# Designing a minibinder against FKBP17-3

How does a small protein grip a surface where nonpolar side chains lie among charged groups and exposed backbone? That is the problem posed by this patch of strands and loops on the FKBP-type domain of FKBP17-3, a chloroplast peptidyl-prolyl isomerase from Arabidopsis thaliana.

The target sequence: GYLVVFDVKGQVHGTEQVFVDTFGGKGKSLAMVMDSRPYSKGLCQGIEHVLRSMKAGGKRRVIIPPSLGFGDRNVEFGQGLEIPPSATLDYIIEVDTVY

The starting 94-residue minibinder: QKFIKSIELNKLVFRLLKKSKNPKKVKKKLAKLFGAPEDPDQLSKNHMVALIAKEIEQKVDGVDIENKNGKIILKLSKEESEKKVEEVLKKLFQ

Structure prediction before any mutation:
Amino acid sequence: GYLVVFDVKGQVHGTEQVFVDTFGGKGKSLAMVMDSRPYSKGLCQGIEHVLRSMKAGGKRRVIIPPSLGFGDRNVEFGQGLEIPPSATLDYIIEVDTVY
Amino acid sequence: QKFIKSIELNKLVFRLLKKSKNPKKVKKKLAKLFGAPEDPDQLSKNHMVALIAKEIEQKVDGVDIENKNGKIILKLSKEESEKKVEEVLKKLFQ
Repeated sequence: GYLVVFDVKGQVHGTEQVFVDTFGGKGKSLAMVMDSRPYSKGLCQGIEHVLRSMKAGGKRRVIIPPSLGFGDRNVEFGQGLEIPPSATLDYIIEVDTVY
Repeated sequence: QKFIKSIELNKLVFRLLKKSKNPKKVKKKLAKLFGAPEDPDQLSKNHMVALIAKEIEQKVDGVDIENKNGKIILKLSKEESEKKVEEVLKKLFQ
């Protein structure tokens, strides 16, 4: 599948718990290969669907239900940071390049 | 827009991969740098060229990327940029 390079901020919906943030040089931009599994930590099926609809330079805020996120899984990032089971996810995505 | 040199990155990367004793290591480095994919073996050679181009653009001043139907061209606008591009490539492939 094709490759997308993008910036992303992800947090648990309705909380201040941010589990990924690449904006403003806080982290390195991420990439995703379409149809590639498993997803990198902090990314999910919902993000893949959104990226397919976006063009380079696009920026969107999306709310991802657990069924398109991490479901009932508990996802740990270390240092007490985790995504609880059945979490709704809030993402801001800005696409840099589509290859 | 004024550029002093162009590098066709595809041919360069393919040659470096062919000479590499451990091309899976290069895939692992790129996957880690960009957080994708979780399985580095899912990166194609063309994905690697694209990611290497982005890494170069980020690390080296005076480099612009041009994509002509999958042909990735680095456009250099500063004299010192070529040596720095070579340094990035060396680190990725060592």

All structures here, and all verdicts on whether an edit strengthens, weakens or preserves binding, are computed rather than measured. Each candidate is made from, and compared with, the reference, meaning the best design so far. Target residues are always labelled as such; all others belong to the binder.

1. What does H47Q do in helix 3? The candidate underperforms in silico. H47 hydrogen-bonds to the backbone of target G1 and rests against target V33. Glutamine keeps both interactions and also reaches target L3, so the contacts alone do not explain the loss.

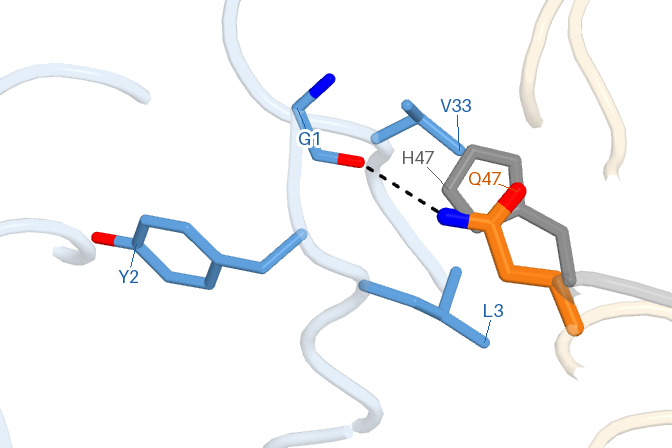
H47Q beside target G1, Y2, L3 and V33, with the old side chain gray, the new one orange and target residues blue. These views use one predicted model apiece and draw its polar contacts as dashes; the text counts only contacts that most of the models share.

2. How does A50V fare, one turn along the same helix? Predicted binding is about unchanged, and alanine stays. A50 touches target Y99, and the larger valine adds target L3. Meanwhile, K54 loses contact with target V5, and E57 is no longer near the like charge of target D96. These shifts may cancel out.

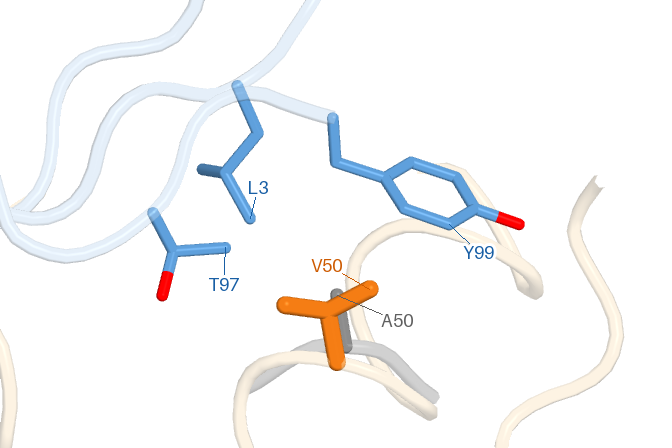
A50V with target L3, T97 and Y99.

3. What happens when H47E introduces an acid? The modelled interface deteriorates sharply. Where histidine met target G1 and V33, glutamate has no contacts to read, because the binder can no longer be placed reliably. A negative charge is probably costly beside this nonpolar patch.

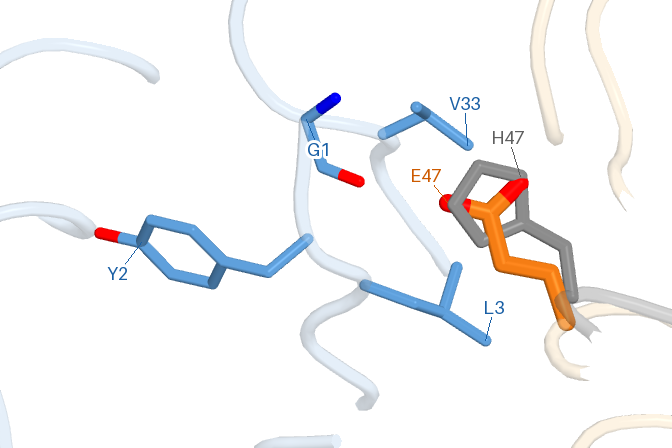
H47E near target G1, Y2, L3 and V33.

4. Does the loop edit E38A matter? The candidate performs about as well as the reference in silico and is not adopted. Alanine leans on target P38 just as glutamate does, suggesting that this contact needs no charge. Q42 loses its hydrogen bond to target S36 without evident cost.

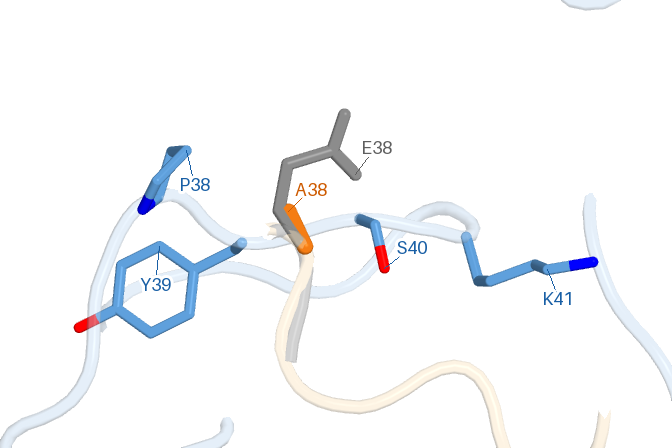
E38A beside target P38, Y39, S40 and K41.

5. What comes of pairing F34Y with K54R? There is no clear predicted gain or loss, so the reference stands. In helix 2, tyrosine preserves phenylalanine's contact with target K28 and its backbone hydrogen bond with target A31. In helix 3, arginine keeps the salt bridge to target D96 and the contact with target V5, but trades target T97 and Y99 for a hydrogen bond to target S29. Elsewhere, P37 meets target S36 as Q42 loses its bond there. The edits could each be neutral or could offset one another.

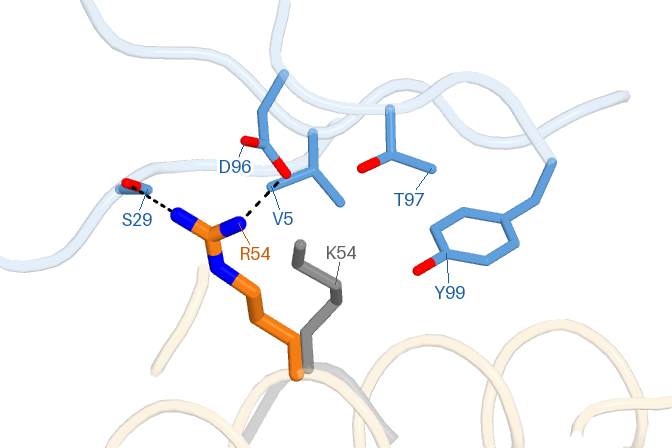
K54R among target V5, S29, D96, T97 and Y99.

6. How does an exchange of isomers, L51I, play out? It is predicted to destabilize the complex severely. L51, in helix 3, sits against target L3, whereas the isoleucine candidate has no dependable binding position. Since both side chains are nonpolar and equal in size, shape is the likely cause: isoleucine branches nearer the backbone, which may spoil the fit or strain the helix.

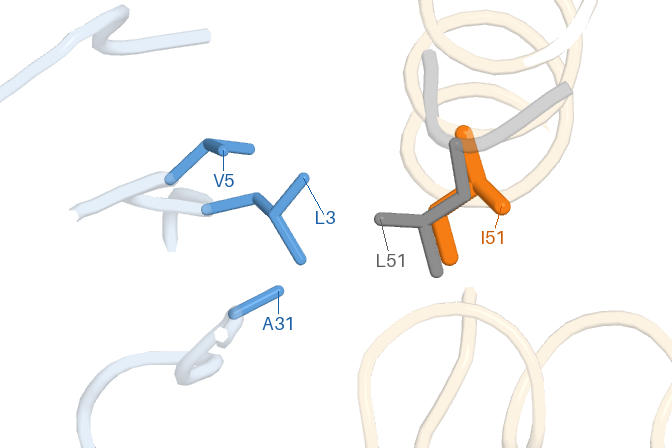
L51I with target L3, V5 and A31.

7. What follows when Q58N shortens an amide in helix 3? The result is a large predicted gain, and this candidate becomes the reference. Q58 hydrogen-bonds to target K28, while asparagine lies against target G27. Target K28 also loses its packing with L33 and F34 and its salt bridge with E55. Holding a flexible, well-hydrated lysine may cost more than those contacts repay, or the shorter amide may simply fit this loop better.

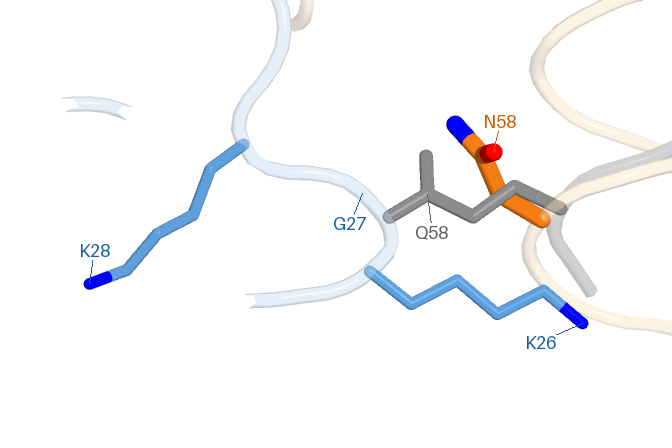
Q58N beside target K26, G27 and K28.

8. What do I4L and N67K do together in the binder's strands? The modelled interface holds level, and neither edit is kept. Position 4 makes no lasting target contact with either side chain. N67 only grazes target Y99, whereas lysine lies against that ring and hydrogen-bonds to the backbone of target V98. The added contacts bring no evident benefit.

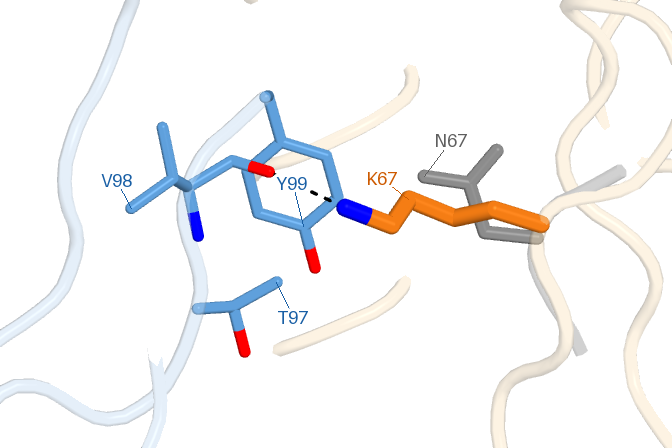
N67K with target T97, V98 and Y99.

9. How does E38I combined with N58E compare? This candidate is expected to be a much weaker binder. Isoleucine keeps the contact with target P38 and adds target S40. Glutamate at 58 exchanges target G27 for a salt bridge with target K28, which again engages L33, F34 and E55. The return of that earlier arrangement points toward N58E, although the effect of E38I cannot be separated.

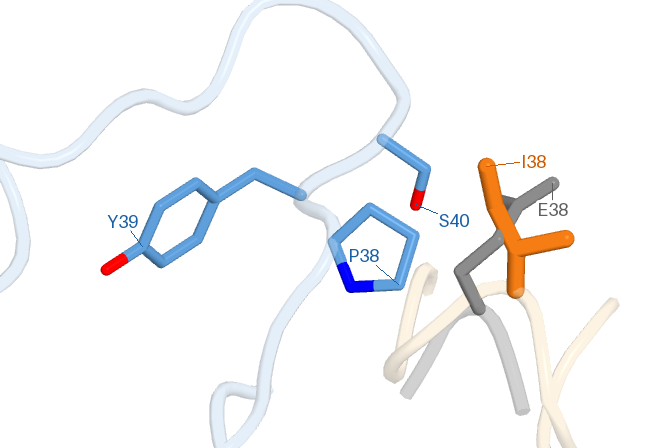
E38I beside target P38, Y39 and S40.

10. What is the effect of the loop edit Q42H? It brings a predicted loss. Glutamine touches target S36 and hydrogen-bonds both to it and to the backbone of target R37. Histidine retains only the packing against target S36, perhaps because its rigid ring cannot reach the same polar partners.

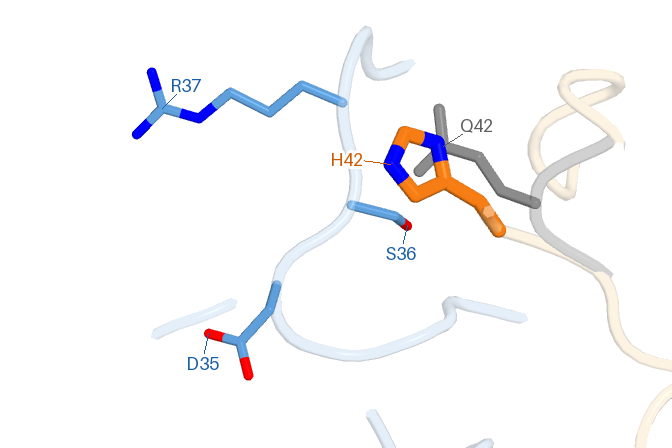
Q42H near target D35, S36 and R37.

11. What if G35V and E38T put branched side chains in the loop after helix 2? The modelled interface deteriorates. The backbone hydrogen bond from G35 to target S40 disappears, leaving valine just brushing target A31 and K41. Threonine only skims target P38 and its neighbours, and N58 parts from target G27. The loop may need glycine's flexibility, but either edit could contribute.

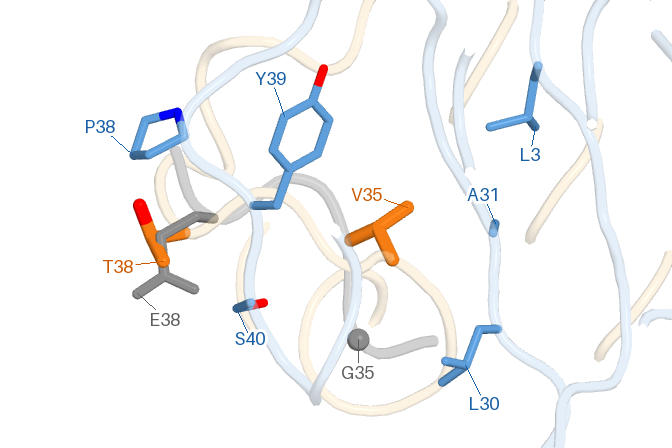
G35V and E38T with target L3, L30, A31, P38, Y39 and S40.

12. Does reversing a charge in helix 2 with K32E register? The candidate underperforms the reference in silico. Neither lysine nor glutamate touches the target consistently, so direct contacts offer no explanation. Longer-range electrostatics or an effect on the binder's own fold is possible.

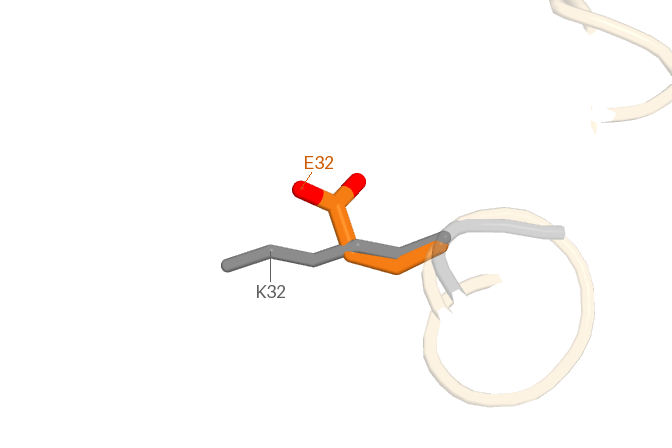
K32E, with no target residue near enough to draw.

13. Where do G35D and H47L lead? They produce a large predicted loss. The reference bonds to target S40 through G35 and meets target G1, L3 and V33 through H47, but this candidate settles into no trustworthy arrangement. Aspartate may disturb the loop, and leucine's side chain cannot form histidine's hydrogen bond; their shares of the loss are unknown.

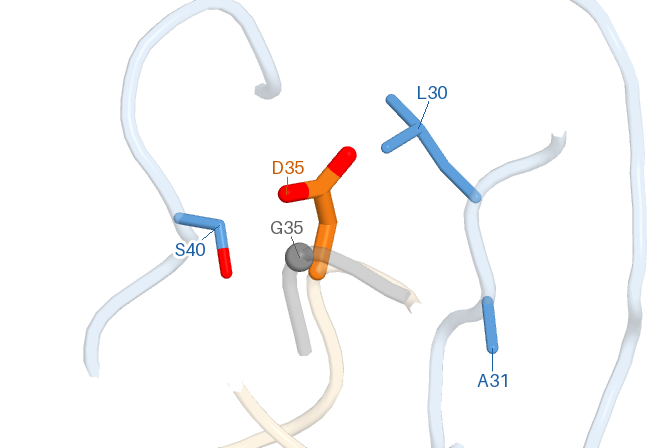
G35D, overlaid on the reference's pose, with target L30, A31 and S40.

14. What does F34Y do alone? It is predicted to destabilize the complex. The backbone hydrogen bond with target A31 survives, while Q42 loses its bond to target S36. That bond also vanishes without penalty in candidates 4 and 5, so it is a poor explanation. Candidate 5 carries F34Y alongside R54 and Q58, suggesting that the cost of the added hydroxyl depends on its surroundings.

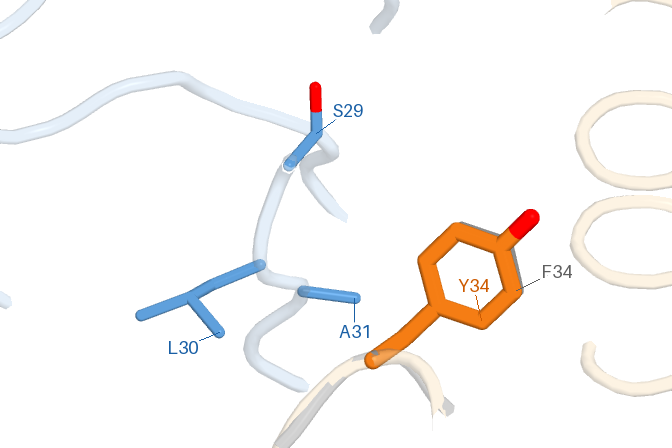
F34Y beside target S29, L30 and A31.

15. What happens when A36L and A50M enlarge two alanines? The modelled interface improves, and both edits join N58 in the new reference. Leucine extends the loop's contact from target A31 to target M32, while methionine keeps target Y99 and adds target L3 and T97. N67 now rests on target Y99, and G70 forms a backbone hydrogen bond to it. In exchange, E38 leaves target P38, K54 leaves target V5, and Q42 loses its bond to target R37. Covering more nonpolar surface plausibly outweighs these losses, though neither edit can be credited alone.

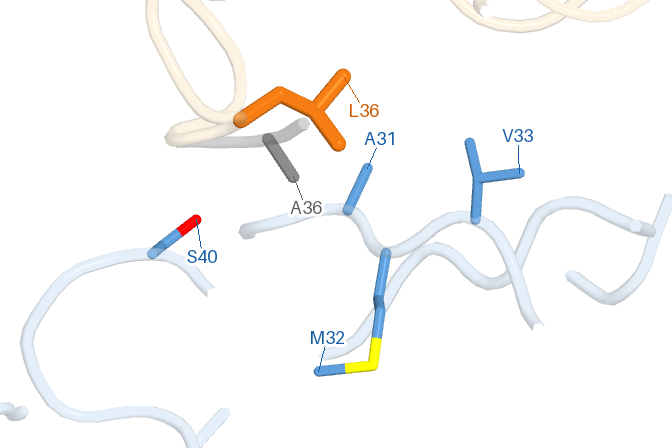
A36L with target A31, M32, V33 and S40.

16. How does F34Y fare alongside H47D? The pair underperforms in silico by a wide margin. Tyrosine maintains the backbone bond with target A31, but aspartate loses histidine's bond to target G1 and scarcely reaches target L3 and V33. N67 and G70 release target Y99, although K54 regains target V5. The result echoes H47E and suggests that acids suit position 47 poorly, with F34Y possibly adding to the loss.

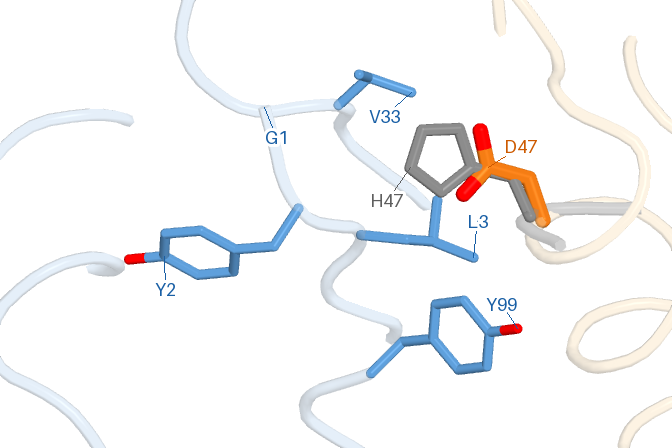
H47D among target G1, Y2, L3, V33 and Y99.

17. What does Q42H do now that L36 and M50 are present? Expected binding stays about the same, and glutamine is retained. Here Q42 makes only glancing contact with target S36, while histidine hydrogen-bonds to it. Unlike in candidate 10, glutamine has no hydrogen bonds with the target to surrender, which may explain why the same edit is now tolerated.

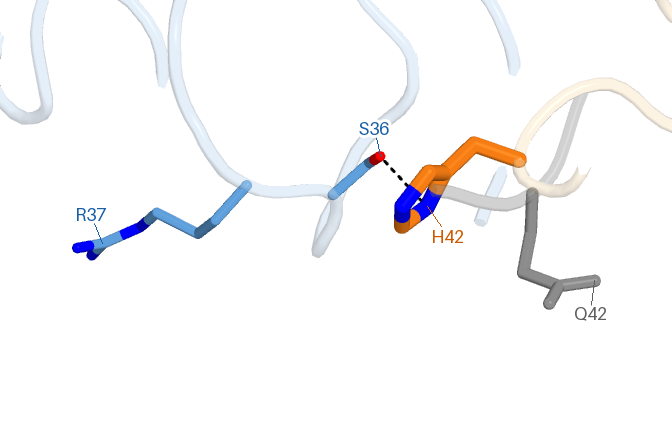
Q42H beside target S36 and R37.

The best design overall is candidate 15, which carries A36L, A50M and Q58N. It is expected to be a much stronger binder than the starting design, and its interface is modelled with confidence.

Its sequence: QKFIKSIELNKLVFRLLKKSKNPKKVKKKLAKLFGLPEDPDQLSKNHMVMLIAKEIENKVDGVDIENKNGKIILKLSKEESEKKVEEVLKKLFQ

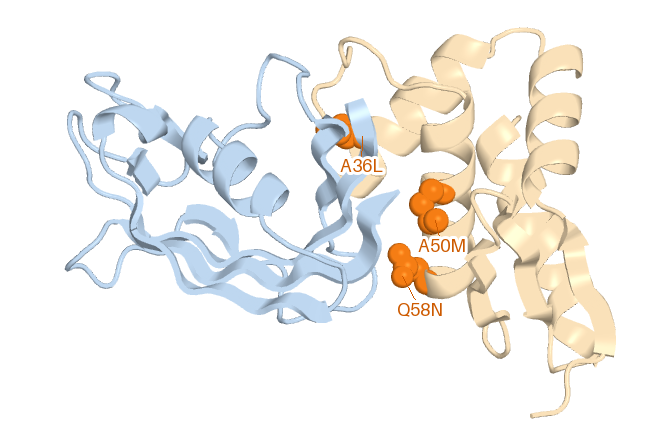
The whole final complex, with the target pale blue, the binder pale orange and the side chains from A36L, A50M and Q58N as orange spheres.

What, then, does this target want from a binder? The predictions favor well-fitted cover over its strands, largely from helix 3. That means histidine at 47 to bond with target G1 while covering target L3 and V33, and leucine at 51 against target L3. As a pair, larger nonpolar side chains at 36 and 50 are also favored, spreading onto target M32, L3 and T97. N67, G70 and I72 gather around target Y99, and a positive side chain at 54 pairs with target D96.

Around that core, the predictions favor a short, neutral amide at 58 against target G27, with phenylalanine at 34 and glycine at 35 supplying backbone hydrogen bonds to target A31 and S40. Position 38 tolerates alanine, and position 42 appears sensitive only when its glutamine is hydrogen-bonded to the target. The predictions argue against acids or glutamine at 47, isoleucine at 51, glutamate at 32 and F34Y on its own. Less certainly, because the evidence comes from paired edits, they also discourage replacing G35 or rebuilding the salt bridges around target K28.